# Mutating an antibody Fv against a Vibrio ArsR/SmtB regulator

The target was an ArsR/SmtB family transcription factor from Vibrio taketomensis: MNEQQLAIQADFFKALAHPARLQIIMLLAEGEKCVCEINDALTLDMSVISRHLKQLQDVKVLSSERKGKNVFYKLEMTCVLNFIECSYTKQNPNVCTCGSC

Starting Fv, numbered sequentially along each chain: VH: QVQLVQSGGGVVQPGRSLKLSCLASGYFFIFYSMNWVKQRPGRGLEWIGRISPFADSTHYNQDFKDRFTISRDKSKNTLYLQMNSLRPEDTAVYYCARGLLGALRDWGQGTLVTVSS VL: DIQMTQSPSTLSASVGDRVTITCKASENVWSTGSWYQQKPGKAPKLLIYGADKLYTGVPSRFSGSGSGTDFTLTISSLQPDDFATYYCGQFNGYEFTFGQGTKVEVK

A model of the two together, with the target as the first chain:
């Protein structure tokens, strides 16, 4: 992996490095959702949510599709869920998930 | 390995209340929706409701909204179903299940509730 | 509310048969269809999610297809372990709905 490829990977991790974007990822773990459904779960302005969705889409963590009058988002890079769980489990031993402690 | 271990069932008289428990392990409990599903003897699956990640917002099948309440204790990794004003038609096996990517992927073993006078 | 209607309600089949079960949603549910297998006294098990994605550990003889309102579960060559009741399901972002079930039994 050359320097240019390392920079691309660093940009990917920067896109994950925000509490709201992590919340969006975990909401989409339930299944695909429209922006309104994501907004119902977050206490943020629509413009802020849209910016976070774009940042995650730009690094291919999620995708969007128009379905009728609505745009739906879905989690494409599902392996990020395993990464987040692994990190959380190591940092919170009292919330043990058997086999991961 | 995801495990959902259920408890709290039994035989109760009509009009009484009962609280079912579902102990979760093998995954990060608060990151996923949790669901309750009812199955009467010899009948199909009937979704009761779910509790969403983090904010604990709930959504219910209309048929159960007035009498059943879903909650969870994040510190104990335990999901609850509070059932009030029980009726004979509430006699069923009750399953807890973890929601993931639009499906119910991990299921508890089921808890039998019998409502009889 | 979204309704899921399965057909047939009961299906008699022999080992080796190709089995097809259909599920029709009362409105467009896109690609959210899922399929579950249940044996007497046991919890349901997920087979298919996202209409056509095989869940981990599920034998490749199971397949799903469809989108919109029409979904199909196919068992390419029925095995003795496959005699069970099958349910379709959907998730619309708020609520789950199940079909009424299809019992696959020995002919």
């Amino acid at each position: 992996m050359n320097e240019q490829q390392l920079a691309i990977q660093a940009d990917f991790f920067k896109a994950l490095a925000h509490p709201a974007r992590l919340q969006i990822i975990m909401l989409l773990a339930e299944g695909e959702k429209c922006v309104c459904e994501i907004n119902d779960a977050l206490t943020l302005d629509m413009s802020v949510i849209s910016r976070h969705l774009k940042q995650l889409q730009d690094v291919k963590v999620l995708s969007s599709e128009r379905k009728g009058k609505n745009v739906f988002y879905k989690l494409e890079m599902t392996c990020v869920l395993n990464f987040i769980e692994c990190s959380y489990t190591k940092q919170n031993p009292n919330v043990c998930t058997c086999g991961s402690c | 390995q995801v495990q959902l271990v259920q408890s709290g069932g039994g035989v109760v008289q009509p009009g009484r209340s009962l609280k079912l428990s579902c102990l979760a392990s093998g995954y990060f409990f608060i990151f996923y929706s949790m669901n309750w599903v009812k199955q009467r003897p010899g009948r199909g699956l009937e979704w009761i409701g779910r509790i969403s990640p983090f904010a604990d917002s709930t959504h219910y099948n209309q048929d159960f909204k007035d009498r059943f309440t879903i909650s969870r204790d994040k510190s104990k990794n335990t999901l609850y179903l509070q059932m009030n004003s029980l009726r004979p038609e509430d006699t069923a096996v009750y399953y807890c299940a973890r929601g993931l990517l639009g499906a119910l992927r991990d299921w508890g073993q089921g808890t039998l509730v019998t409502v009889s006078s | 509310d979204i309704q899921m209607t399965q057909s047939p309600s009961t299906l008699s089949a022999s080992v080796g048969d190709r089995v097809t079960i259909t599920c029709k949603a009362s409105e467009n549910v896109w690609s959210t269809g899922s399929w579950y297998q249940q044996k007497p006294g046991k919890a349901p098990k997920l087979l298919i999610y996202g209409a056509d994605k095989l869940y981990t550990g599920v034998p490749s003889r199971f397949s799903g297809s469809g989108s919109g309102t029409d979904f199909t579960l196919t068992i390419s060559s029925l095995q003795p372990d496959d005699f069970a009741t099958y349910y379709c399901g959907q998730f619309n972002g708020y609520e789950f709905t199940f079909g009424q079930g299809t019992k696959v039994e020995v002919k």

All structures and binding effects here were predicted by computation, not measured in a lab.

## Variant 1

With heavy-chain F28→Q and L101→R and light-chain T32→I, predicted affinity decreased. No reliable pose emerged. In the starting template, F28 had packed against target E85, Y88 and V95, and L101 against target A29 and T78, while T32 only grazed the target. Making two hydrophobic contact residues polar may have hurt, but the mutations weren't tested separately.

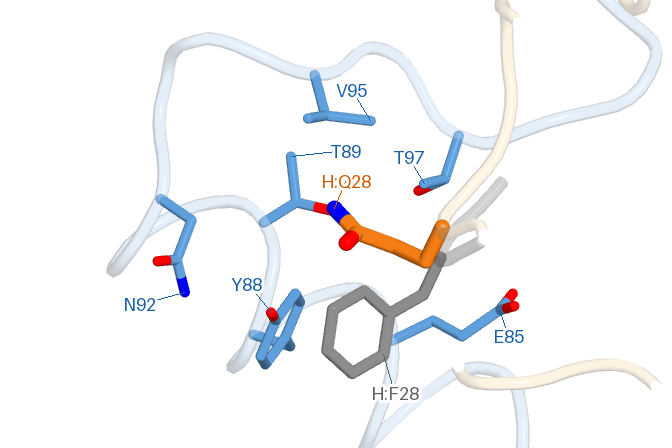
Heavy-chain F28→Q near target E85, Y88 and V95, with the old side chain gray, the new one orange and the target blue. These views use one predicted model apiece and draw its polar contacts as dashes; some don't hold up in repeat predictions, and the text doesn't count them.

## Variant 2

Heavy-chain R98→S with light-chain W30→Y and F91→D sent computed binding down. Again the complex couldn't be placed with confidence. R98 had no stable target contact, but W30 had rested on target K67, and F91 on target E30 and G31. An aspartate beside E30 could introduce charge repulsion, though either other mutation might have contributed.

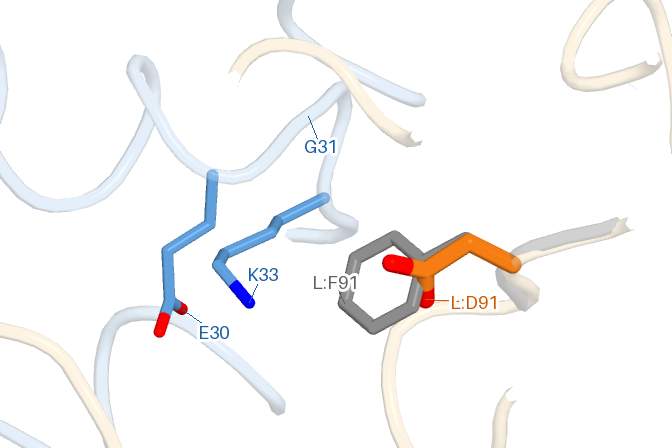
Light-chain F91→D, overlaid on the template's pose, with target E30, G31 and K33.

## Variant 3

Heavy-chain G99→L increased predicted affinity and became the template. The glycine had only brushed target A29, whereas leucine packed against target E30. Glutamate has methylene groups behind its charged tip, and covering them probably helped. Heavy-chain P53 lost its own E30 contact, while F54 picked up target Q23.

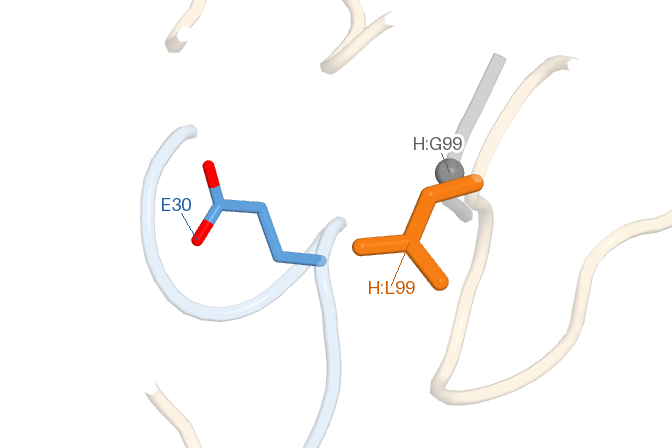
Heavy-chain G99→L beside target E30.

## Variant 4

Heavy-chain S52→Q and F54→V made the Fv far more likely to bind, by the model, and both were kept. Serine had hardly reached target E30, but the longer glutamine hydrogen-bonded to it. Valine retained the phenylalanine's contacts with target Q23 and M26 and added L27 and L42. The smaller side chain may have let the loop settle closer to this helix, although the gain belongs to the pair.

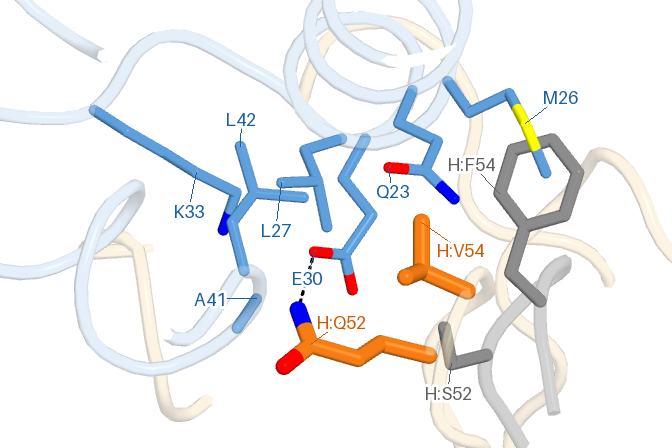
Heavy-chain S52→Q and F54→V with target Q23, M26, L27, E30 and L42.

## Variant 5

Computed binding went up with heavy-chain L100→I and G102→N, which both joined the template. Asparagine preserved the glycine's backbone hydrogen bond to target E30 and added a hydrogen bond to target E32. Isoleucine only skimmed target A29, E30 and L81, where leucine had packed on A29. The new polar contact may have outweighed the looser packing, but it didn't persist in later templates.

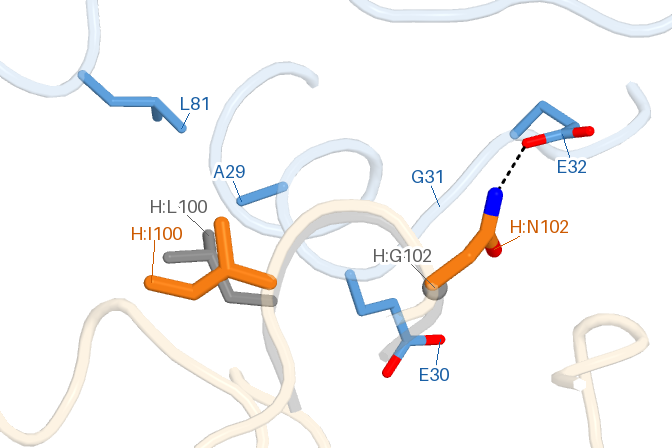
Heavy-chain L100→I and G102→N with target A29, E30, E32 and L81.

## Variant 6

Heavy-chain F28→Y and Y32→H decreased predicted affinity sharply, so the template stood. Position 28 stayed on target Y88 but traded I84 for E85 packing and lost its backbone hydrogen bond to E85. Histidine barely reached target A29, which Y32 had packed against, and heavy-chain L101 came off target T78. Both new rings were more polar, perhaps a poor match for these nonpolar contacts.

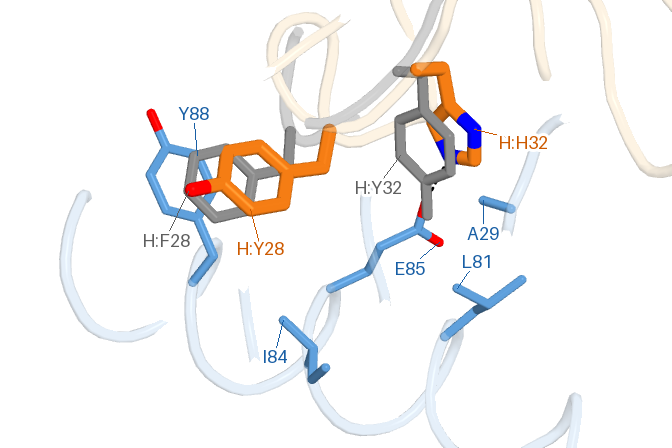
Heavy-chain F28→Y and Y32→H with target A29, I84, E85 and Y88.

## Variant 7

On its own, heavy-chain F31→L lowered computed binding and was set aside. Phenylalanine had spanned a hydrophobic patch formed by target I25, M26, L81 and I84. Leucine kept M26 and L81 and touched E85, but lost I25 and I84. It seemingly filled the patch less well in this template, and a new hydrogen bond from heavy-chain Y32 to target E85 didn't compensate.

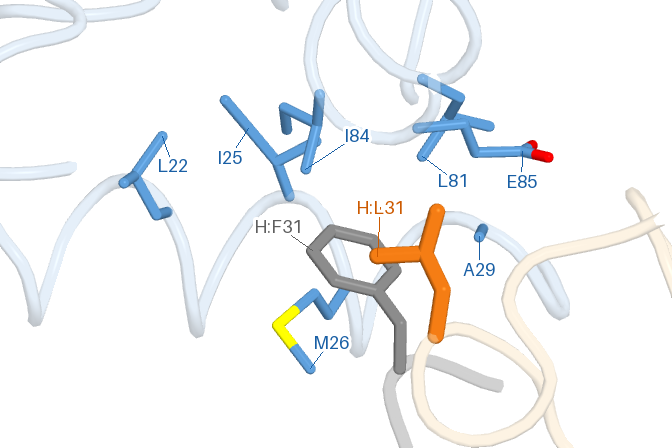
Heavy-chain F31→L with target I25, M26, L81, I84 and E85.

## Variant 8

Light-chain S31→T left predicted affinity about the same, and the template kept serine. Neither residue made a lasting target contact, so the extra methyl group presumably had nothing to bury against.

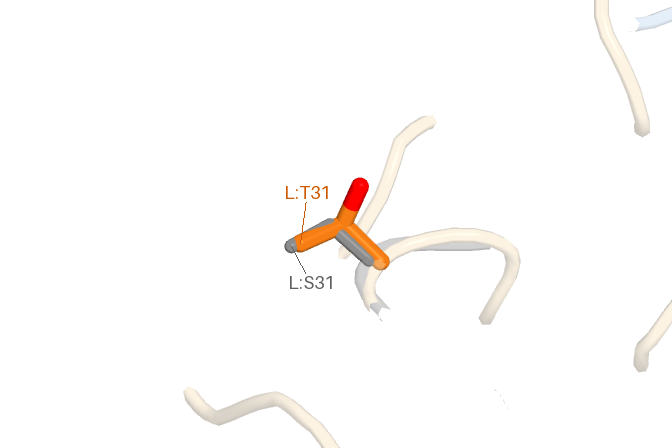
Light-chain S31→T, with no target residue near enough to draw.

## Variant 9

Heavy-chain F28→L and F31→L plus light-chain N92→F made binding more likely, by the model, and all three were carried forward. N92 had made no stable contact, while phenylalanine packed on target K67 and F72, offering a ring to a lysine's hydrocarbon stem and an aromatic neighbor. L28 lay against target E85 and Y88 without the earlier backbone hydrogen bond, L31 touched target M26 and I84, and heavy-chain I30 gained target Y88.

Since F31→L alone had hurt, the new light-chain packing was a plausible source of the gain. The two leucines might also have fitted better together.

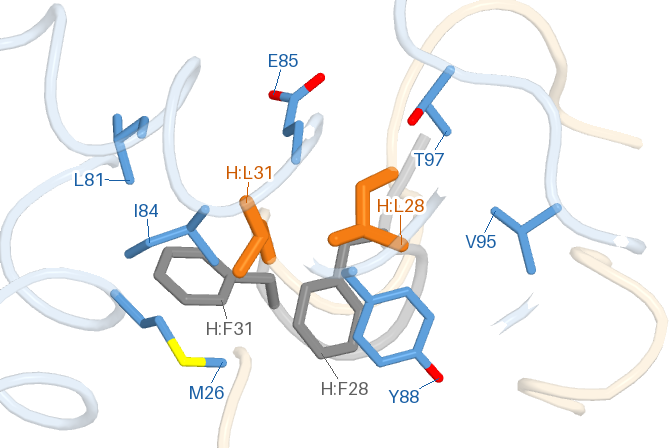
Heavy-chain F28→L and F31→L with target M26, I84, E85 and Y88.

## Variant 10

Predicted affinity decreased steeply with heavy-chain S33→N and N102→Y, and neither was kept. The model found no dependable pose. Both original residues had hydrogen-bonded to target E30, N102 through its backbone. Larger side chains may have crowded this closely surrounded glutamate.

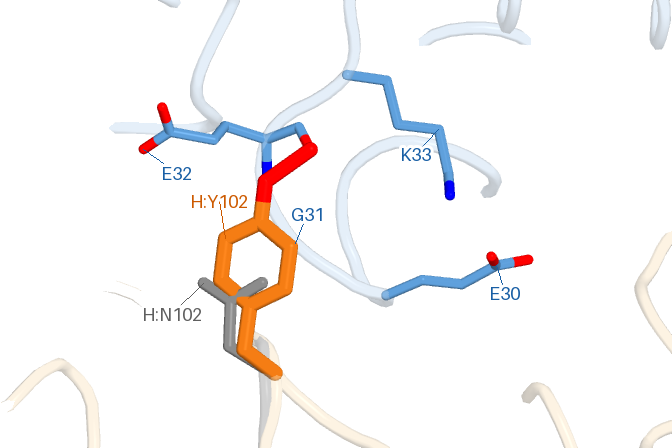
Heavy-chain N102→Y with target E30, G31, E32 and K33.

## Variant 11

Heavy-chain Y27→W and L99→F drove computed binding far down, leaving the template unchanged. Position 27 went from grazing target E85 and T97 to a backbone hydrogen bond with T97, and F99 packed on target E30 as leucine had. However, heavy-chain L31 lost target I84 and light-chain F91 lost E30. The bulkier rings may have displaced their neighbors, though the contacts don't fully explain so large a drop.

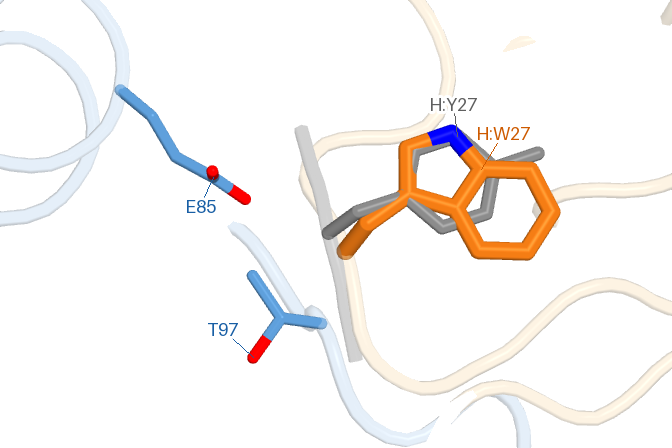
Heavy-chain Y27→W with target E85 and T97.

## Variant 12

With heavy-chain N102→F and light-chain F92→N, the Fv was much less likely to bind, by the model, and both were discarded. F102 kept the backbone bond to target E30 and added packing on target G31 and E32. Reverting position 92 removed the packing on target K67 and F72, and light-chain Y94 lost its hydrogen bond to target D40. This fitted a useful role for F92, but both variants with an aromatic at 102 had also fared badly, so the cause stayed ambiguous.

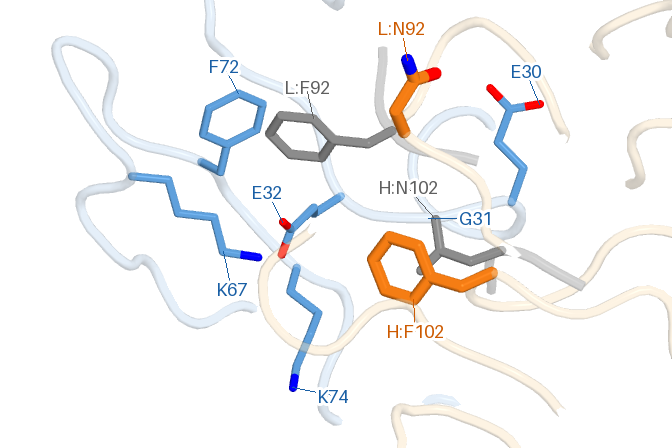
Heavy-chain N102→F and light-chain F92→N with target E30, G31, E32, K67 and F72.

## Variant 13

Heavy-chain L28→R and light-chain F91→K decreased predicted affinity and weren't adopted. R28 kept the packing on target E85 and Y88, adding V95 and a backbone hydrogen bond to E85. K91 replaced ring packing on target E30 with a salt bridge, but sat near the positive target K33, and heavy-chain R50 stopped packing on E30. Repulsion and the cost of shedding water from a charged group could have outweighed the salt bridge.

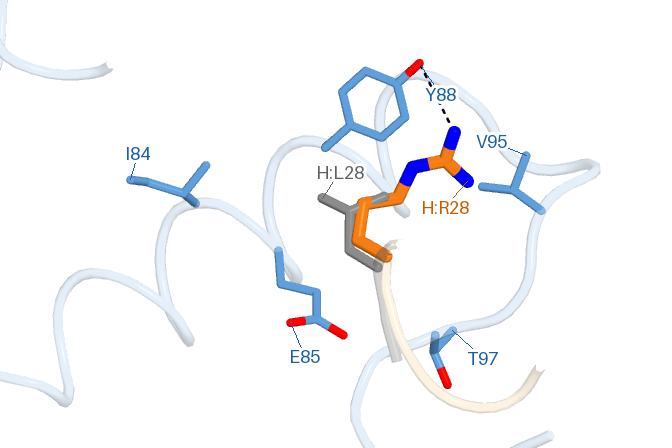
Heavy-chain L28→R with target E85, Y88 and V95.

## Variant 14

Computed binding went down heavily with heavy-chain G26→F and S33→R, so the template remained. There was no trustworthy pose to inspect. G26 had only brushed target T97, while S33 had both packed against and hydrogen-bonded to target E30. Arginine complemented that charge but may have been too big, echoing S33→N. Losing glycine's flexibility could also have strained the loop.

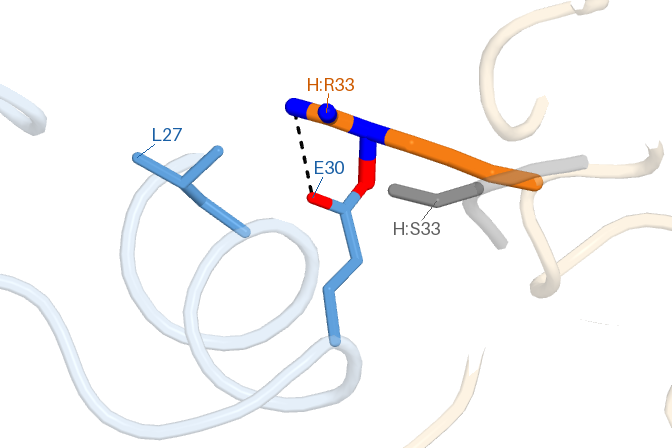
Heavy-chain S33→R with target L27 and E30.

## Variant 15

Heavy-chain R50→K with light-chain Y94→L made no real difference to predicted affinity, and neither was retained. Lysine reproduced arginine's packing and salt bridge with target E30, as well as its closeness to target K33. Leucine still packed on target E37 but couldn't hydrogen-bond to D40, suggesting that bond contributed little.

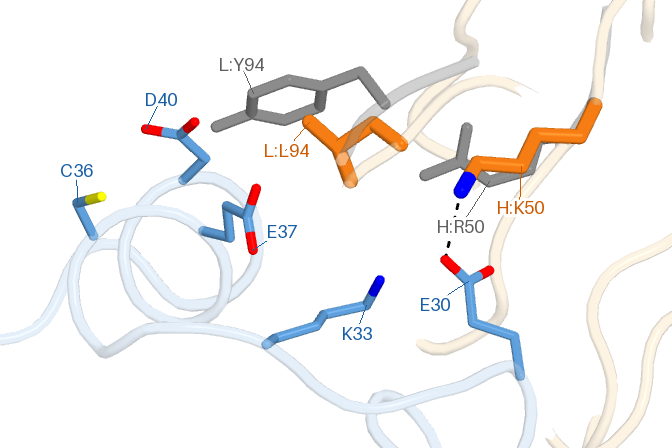
Heavy-chain R50→K and light-chain Y94→L with target E30, K33, E37 and D40.

## Variant 16

After heavy-chain I30→T and light-chain F92→W, computed binding held steady and the template was kept. Tryptophan stayed on target K67 and F72 and also reached E32. Threonine gave up isoleucine's packing on target Y88 and merely grazed M26, while heavy-chain Y32 lost target A29. Either gains and losses canceled or neither mutation mattered much.

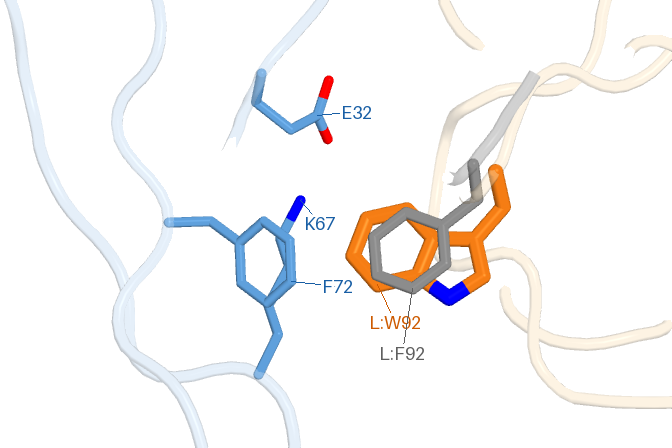
Light-chain F92→W with target E32, K67 and F72.

## The best design and what the target wants

Variant 9 was best overall, with a confidently modeled interface and far higher predicted affinity than the start. It carried heavy-chain F28→L, F31→L, S52→Q, F54→V, G99→L, L100→I and G102→N, plus light-chain N92→F.

Final sequence: VH: QVQLVQSGGGVVQPGRSLKLSCLASGYLFILYSMNWVKQRPGRGLEWIGRIQPVADSTHYNQDFKDRFTISRDKSKNTLYLQMNSLRPEDTAVYYCARLILNALRDWGQGTLVTVSS VL: DIQMTQSPSTLSASVGDRVTITCKASENVWSTGSWYQQKPGKAPKLLIYGADKLYTGVPSRFSGSGSGTDFTLTISSLQPDDFATYYCGQFFGYEFTFGQGTKVEVK

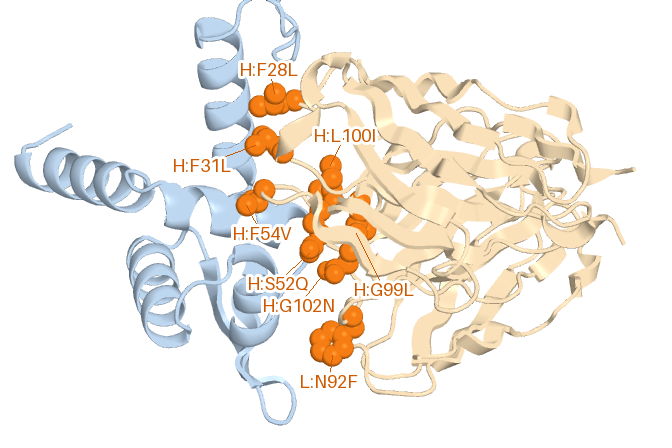
The final complex, with the target pale blue, the Fv pale orange and mutated side chains as orange spheres.

The predictions favored surrounding target E30. Heavy-chain S33 and Q52 supplied hydrogen bonds, arginine or lysine at heavy-chain 50 a salt bridge, and heavy-chain L99 and light-chain F91 nonpolar cover. The backbones of heavy-chain L101 and N102 bonded to the target's backbone at A29 and E30.

Around that center, the model preferred hydrophobic packing: a compact heavy-chain V54 on target Q23, M26 and L27, heavy-chain Y32 on target A29, and leucine or phenylalanine at heavy-chain 28 and 31 against target M26, I84 and Y88. Phenylalanine or tryptophan at light-chain 92 suited target K67 and F72.

The changes to avoid, all inferred from combined mutations, were larger residues at heavy-chain 33, aromatics at heavy-chain 99 or 102, more polar side chains at heavy-chain 28, and either charge at light-chain 91.